The target was the archaeal DNA/RNA-binding protein Alba: MSEERRIIFIGKKPLHAYVRAVVMAMEEGERAIQLVARGATISRAVDVAEVCRRRNGHIAQGLPETVAIEHLECGSEELPTDEGKMRTVSVLKINLTGSGDVPQAEEE

The starting binder was an antibody Fv: VH: QVQLVQSGAEVKKPGSSVKVSCKASGGSFDNYEISWVRQAPGQGLEYLGWIFIYDGDTKYNEKFKGRVTITADKSTSTAYMELSSLRSEDTAVYYCARESYYLLSPGDTSYYWGQGTMVTVSS VL: DVVMTQSPLSLPVTLGQPASISCRSSQSLVDILGENFLYWFQQRPGQSPRRLIYKTKPGRSGVPDRFSGSGSGTDFTLKISRVEAEDVGVYYCMQDYRDPPTFGQGTKLEIK

Here is the predicted structure of the unmutated complex.
Amino acid sequence: MSEERRIIFIGKKPLHAYVRAVVMAMEEGERAIQLVARGATISRAVDVAEVCRRRNGHIAQGLPETVAIEHLECGSEELPTDEGKMRTVSVLKINLTGSGDVPQAEEE
Amino acid sequence: QVQLVQSGAEVKKPGSSVKVSCKASGGSFDNYEISWVRQAPGQGLEYLGWIFIYDGDTKYNEKFKGRVTITADKSTSTAYMELSSLRSEDTAVYYCARESYYLLSPGDTSYYWGQGTMVTVSS
Amino acid sequence: DVVMTQSPLSLPVTLGQPASISCRSSQSLVDILGENFLYWFQQRPGQSPRRLIYKTKPGRSGVPDRFSGSGSGTDFTLKISRVEAEDVGVYYCMQDYRDPPTFGQGTKLEIK
Repeated sequence: MSEERRIIFIGKKPLHAYVRAVVMAMEEGERAIQLVARGATISRAVDVAEVCRRRNGHIAQGLPETVAIEHLECGSEELPTDEGKMRTVSVLKINLTGSGDVPQAEEE
Repeated sequence: QVQLVQSGAEVKKPGSSVKVSCKASGGSFDNYEISWVRQAPGQGLEYLGWIFIYDGDTKYNEKFKGRVTITADKSTSTAYMELSSLRSEDTAVYYCARESYYLLSPGDTSYYWGQGTMVTVSS
Repeated sequence: DVVMTQSPLSLPVTLGQPASISCRSSQSLVDILGENFLYWFQQRPGQSPRRLIYKTKPGRSGVPDRFSGSGSGTDFTLKISRVEAEDVGVYYCMQDYRDPPTFGQGTKLEIK
């Protein structure tokens, strides 16, 4: 088992909201992050991870010098629908690790 | 079959606080994102804040900074919004609204609103 | 805050005719993946709002086919192909791209 990782759940919000959550966590010293996504949000989690790794865009420039995708884990979960029925849902977990210096804070 | 039932109407004096409840039934409460939105009489909609029930993460509209607190109680499947230092301009219907954190079914974009809670602030 | 501007604010329509409501944002609502974080809500008289359009896409469950959304970036449109009596109410656009989410002023649709 690797170290404990700060979990960031990827939902339906704009991509930049999740990138900002990663930036804030790493600025607080939490360099080991796990993105968790289910069903239709899985592709968004991959996009968040890639934006972070590539440092793509203004918000991602607040990340440490290097952000690596260390591990991908996929699986399935049984989750209730709004009607109460159980459904099998795909799950993806993405481990991100930041290394190097964090840039100085920028103004919006 | 998801329902959101809000607490009843309240009449408050300026300077006091109000706490509105939003009880969910059906679905999985832990996976809800709950938003709070208000509507002054004859006016449009205004966002107050948001909570993700699973981890308790919150965001607030900075317009209300320091006056709005959003919480949840998983054991009763109830979310709360508290607005402090009430002013007459806070007179409005307050709504909770919920969306699931994830899409379980293809095309499921359901978004449920509570019935609204009238809060009247007057001396 | 992102300012959302709707037009018209009052929209009288003859039953069976089309209706169109415009919404313009002060900032782009499209992310780098091409998704537009623009939503449309309907509030019938005396009722809570309900969501008609999710990220500019037409609603699927519980929303009639006559409602559609379009647009990208800063300019968006809600269309009703054939207005029915039950469509009376106030329509709001909302952005959820930048905090805080903000709504347009509303468009009151009436049958003339």

The site centred on Alba's Ile10–Pro14 loop. Heavy-chain CDR-H3 lay against it and reached towards Arg38 and Leu79–Arg87, while the light chain covered Leu15, His16 and Arg44. Numbering is sequential along each chain, and residues without a chain label are Alba's. All structures and outcomes were computed, with no experimental check.

The first mutant carried heavy-chain p.Ser105Tyr, replacing a CDR-H3 serine hydrogen-bonded to Arg87. Computed binding went up, making it the parent, the design on which further swaps were made. The tyrosine rested against Arg87, probably offering that long side chain more surface than serine could.

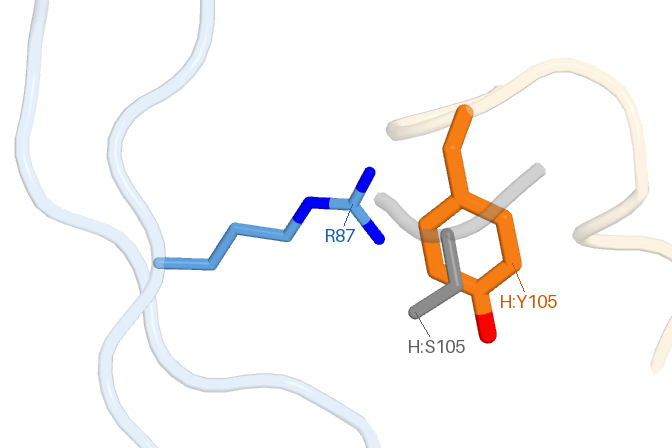
Heavy-chain p.Ser105Tyr beside Arg87, with the old side chain gray, the new one orange and the target blue. Throughout, dashed lines are the polar contacts of just the one model drawn; the discussion ignores those that don't recur across predictions.

Heavy-chain p.Tyr102Leu came with light-chain p.Glu35Asp + p.Lys55Arg. The tyrosine had touched Ala37 and hydrogen-bonded to Arg38; the glutamate had salt-bridged Arg44, with the lysine nearby. This mutant underperformed in silico. Aspartate kept the bridge, but leucine found no lasting contact, suggesting that the ring was missed.

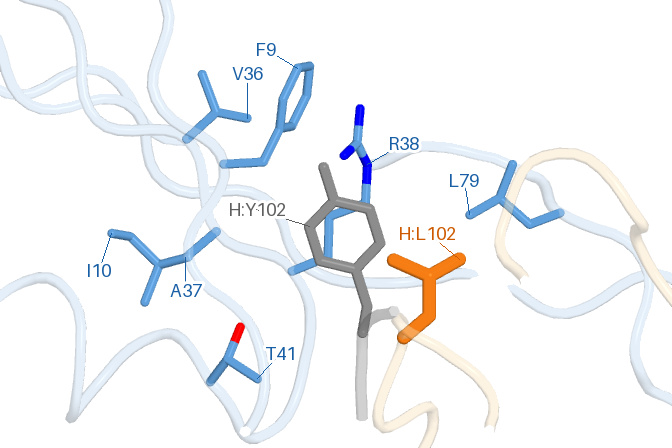
Heavy-chain p.Tyr102Leu with Phe9, Ala37 and Arg38.

In heavy-chain p.Asp55Asn + p.Tyr101Val + p.Tyr102Phe, the aspartate had grazed Phe9, the first tyrosine had covered Phe9–Gly11, and the second had engaged Arg38. Predicted affinity fell. Valine only skimmed the loop, and phenylalanine met Arg38 without a hydrogen bond; either loss could have mattered.

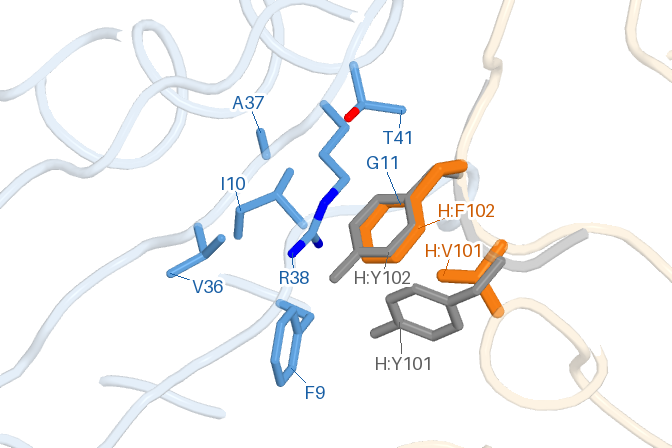
Heavy-chain p.Tyr101Val + p.Tyr102Phe with Phe9–Gly11 and Arg38.

Heavy-chain p.Asn31Pro was combined with light-chain p.Tyr54Phe + p.Tyr97His. The first two residues had brushed Leu79 and Lys12, respectively, while the third lay against Pro14 and His16. The set was predicted to be harmful. Histidine retained only His16, and heavy-chain Trp50 lost Lys13, so thinner packing around the loop may have outweighed the new contacts, including phenylalanine's with Lys12.

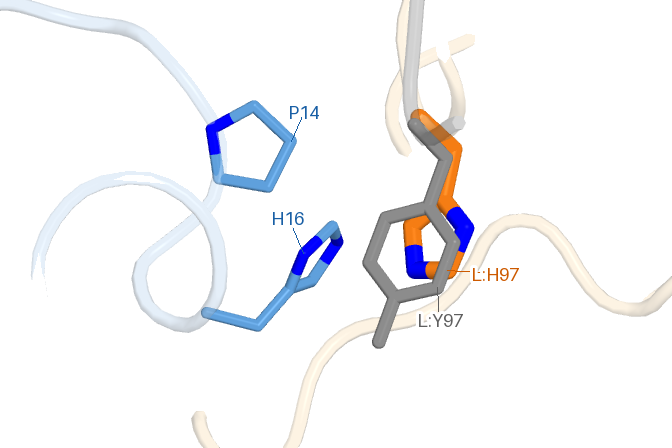
Light-chain p.Tyr97His with Pro14 and His16.

Heavy-chain p.Ser100Tyr + p.Leu103Gln + p.Tyr105Leu altered CDR-H3, where serine had made a backbone hydrogen bond to Lys12, leucine had touched Lys12 and Ala40, and tyrosine had met Arg87. Predicted affinity rose, and all three swaps were kept. The new tyrosine reached Thr81 and Asp82 and hydrogen-bonded to the Pro80 backbone, while glutamine retained Ala40 and leucine Arg87. The added reach plausibly helped, though no swap was isolated.

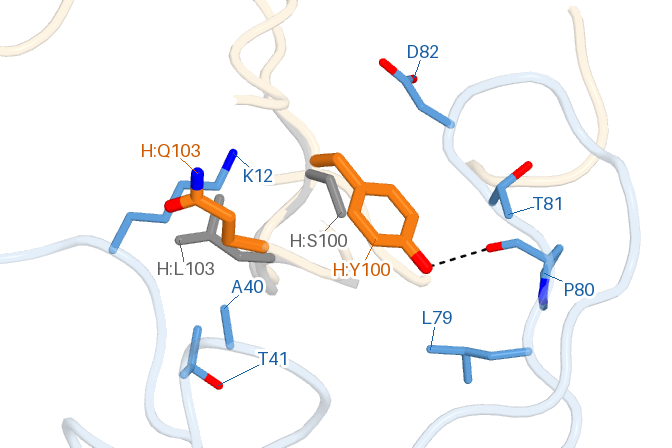
Heavy-chain p.Ser100Tyr + p.Leu103Gln with Lys12, Ala40 and Pro80–Asp82.

Next came heavy-chain p.Asp55Ile with light-chain p.Asp31His + p.Tyr54Gln. The heavy-chain aspartate had rested on Phe9, and the light-chain pair had lightly touched Leu15 and Lys12. Computed binding went down sharply. The complex could not be modelled with confidence, leaving no contacts to explain why.

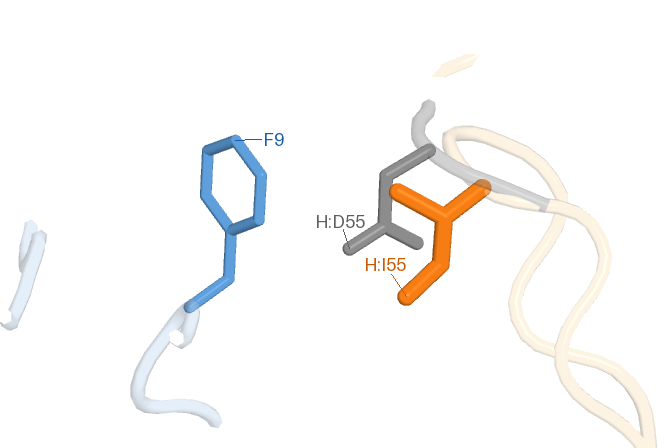
Heavy-chain p.Asp55Ile with Phe9.

Light-chain p.Ile32Leu + p.Asp96Gly + p.Arg98Ser replaced an isoleucine against Leu15, an aspartate salt-bridged to Lys13 and an arginine grazing His16. The mutant outperformed the parent in silico and succeeded it. Leucine still met Leu15, the two small CDR-L3 residues made little contact, and light-chain Lys55 gained a hydrogen bond to the Lys12 backbone. Glycine may have let the loop settle differently, but the contacts gave no clear explanation.

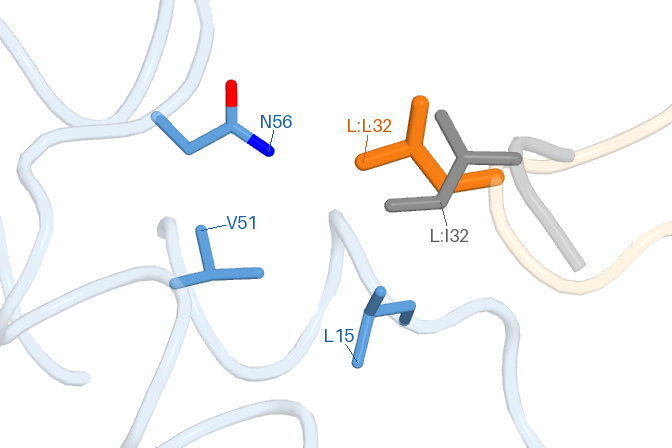
Light-chain p.Ile32Leu with Leu15, Val51 and Asn56.

Heavy-chain p.Asn31Phe + p.Tyr101Phe accompanied light-chain p.Gly96Asp. Asparagine had skimmed Leu79 and Pro80, tyrosine had hydrogen-bonded to the Phe9 backbone, and glycine had brushed Pro14. The result was expected to be a weaker binder. It gained packing on Leu79 and Pro80 and restored the Lys13 bridge, but lost the tyrosine's bond. Heavy-chain Tyr100 also stopped packing against Pro80, perhaps through competition with the added ring.

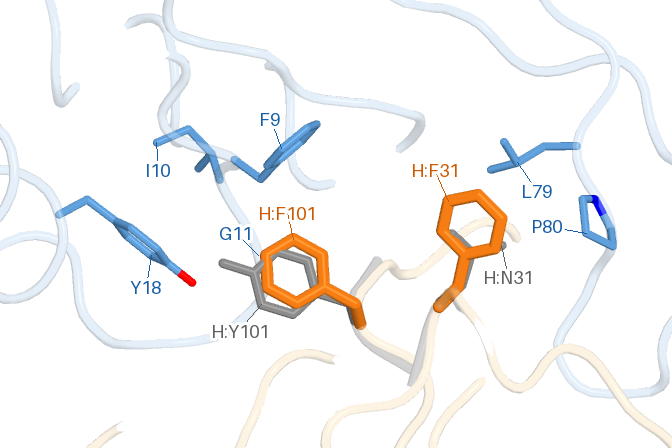
Heavy-chain p.Asn31Phe + p.Tyr101Phe with Phe9–Gly11, Leu79 and Pro80.

Heavy-chain p.Tyr32Arg + p.Phe52Trp + p.Tyr102Asp changed residues touching, respectively, the Asp82 backbone, Phe9, and the trio of Lys12, Arg38 and Leu79. Predicted affinity fell steeply. Tryptophan stayed on Phe9, arginine bridged to Asp82 and aspartate to Arg38. Charged groups pay to shed water, so these bridges may not have repaid the loss of two tyrosines.

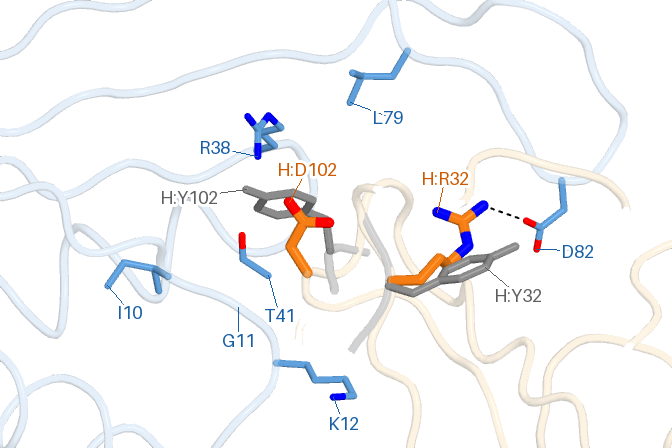
Heavy-chain p.Tyr32Arg + p.Tyr102Asp with Lys12, Arg38, Leu79 and Asp82.

Heavy-chain p.Asn31Gln + p.Tyr102Arg, with light-chain p.Asp31Thr, changed the same tyrosine at Arg38 and two peripheral residues near Leu79 and Pro14. The combination was predicted to be very harmful. Glutamine made no stable contact and threonine met Pro14, while arginine sat against Arg38, where like charges probably repelled.

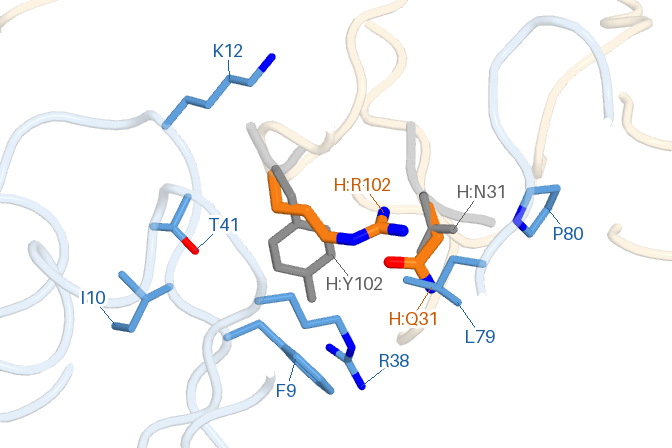
Heavy-chain p.Asn31Gln + p.Tyr102Arg with Arg38, Leu79 and Pro80.

Alone, heavy-chain p.Tyr101Phe removed the hydroxyl bonded to the Phe9 backbone. Computed binding was about unchanged, and the parent stayed. Phenylalanine still covered Phe9–Gly11, so the ring apparently mattered more than its hydroxyl. The earlier decline involving this swap therefore probably depended on its companions.

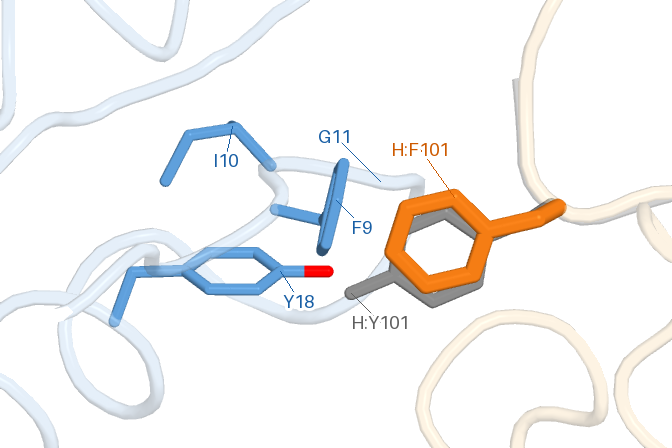
Heavy-chain p.Tyr101Phe with Phe9–Gly11 and Tyr18.

Light-chain p.Phe37Leu replaced a CDR-L1 ring lying against Lys13 and Pro14. The swap was predicted to be harmless but was not carried forward. Leucine held only Pro14, suggesting that a smaller hydrophobic group sufficed.

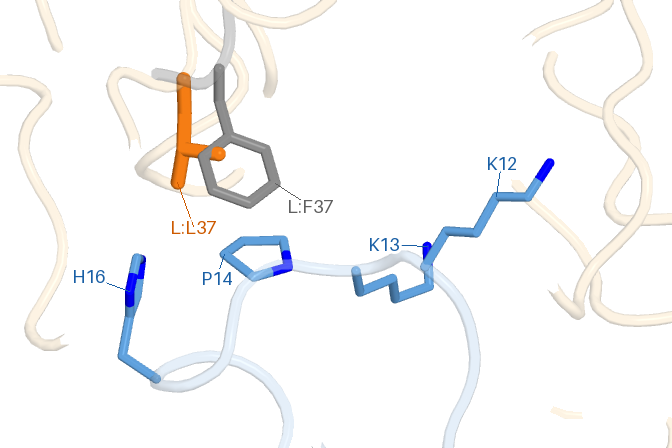
Light-chain p.Phe37Leu with Lys13 and Pro14.

Heavy-chain p.Tyr101Met + p.Tyr102Glu and light-chain p.Tyr97His exchanged tyrosines facing Phe9–Gly11, Arg38 and His16. This mutant underperformed by a wide margin in silico. Histidine preserved the His16 contacts, but methionine held only Gly11 and glutamate scarcely reached Lys12. Losing both CDR-H3 rings was the likeliest cause.

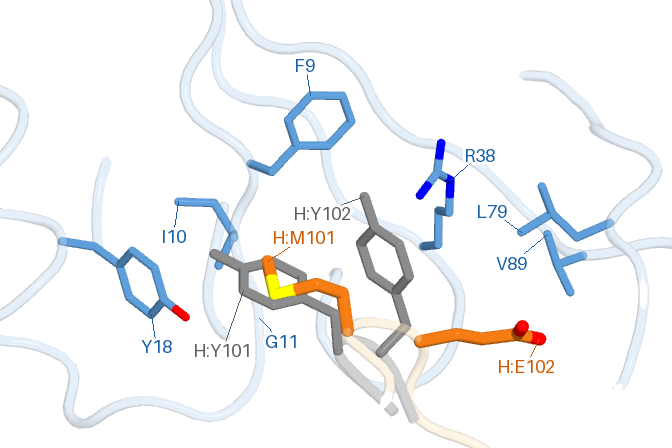
Heavy-chain p.Tyr101Met + p.Tyr102Glu with Phe9–Gly11, Arg38 and Leu79.

Heavy-chain p.Gln103Ala shortened a residue that touched Ala40 and bonded to it backbone to backbone. Predicted affinity held roughly level, so the parent was retained. Alanine touched Lys12 and kept that bond, which apparently needed no long side chain.

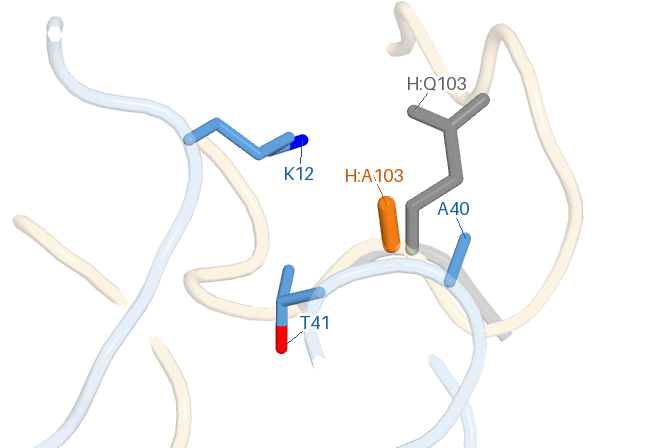
Heavy-chain p.Gln103Ala with Lys12, Ala40 and Thr41.

The best design combined heavy-chain p.Ser100Tyr + p.Leu103Gln + p.Ser105Leu with light-chain p.Ile32Leu + p.Asp96Gly + p.Arg98Ser. Its interface was confidently modelled, and it was expected to be a far stronger binder than the starting Fv.

Its sequence was: VH: QVQLVQSGAEVKKPGSSVKVSCKASGGSFDNYEISWVRQAPGQGLEYLGWIFIYDGDTKYNEKFKGRVTITADKSTSTAYMELSSLRSEDTAVYYCAREYYYQLLPGDTSYYWGQGTMVTVSS VL: DVVMTQSPLSLPVTLGQPASISCRSSQSLVDLLGENFLYWFQQRPGQSPRRLIYKTKPGRSGVPDRFSGSGSGTDFTLKISRVEAEDVGVYYCMQGYSDPPTFGQGTKLEIK

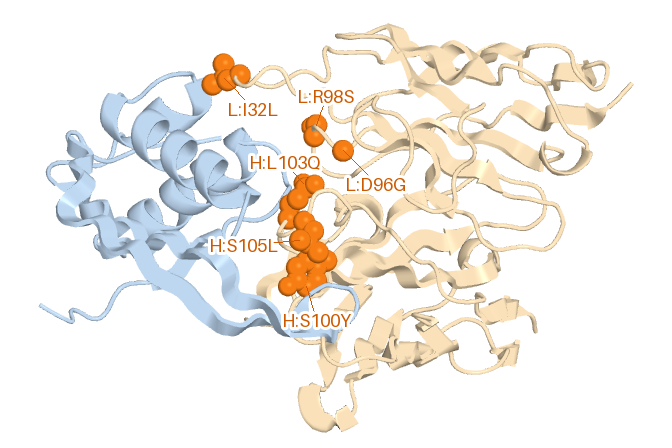
The final complex, with Alba pale blue, the binder pale orange and side chains changed from the start as orange spheres.

Overall, the predictions favored an aromatic CDR-H3: heavy-chain Tyr100 reaching Pro80–Asp82, tyrosine or phenylalanine at heavy-chain 101 over Phe9–Gly11, and heavy-chain Tyr102 against Arg38. Every mutant replacing that last tyrosine lost computed binding, most severely with charged replacements, although other swaps were always present. Heavy-chain 103 accepted glutamine or alanine, and heavy-chain 105 appeared to suit a bulky side chain against Arg87.

Around this core, the favored design placed hydrophobic residues at light-chain 32, 33 and 37 over Pro14 and Leu15. It also kept salt bridges from heavy-chain Arg98 to Asp82, heavy-chain Glu99 to Lys12 and light-chain Glu35 to Arg44, though their necessity went untested. The predictions argued against shrinking the central rings to aliphatic side chains or trading them for charges, even where a salt bridge could form.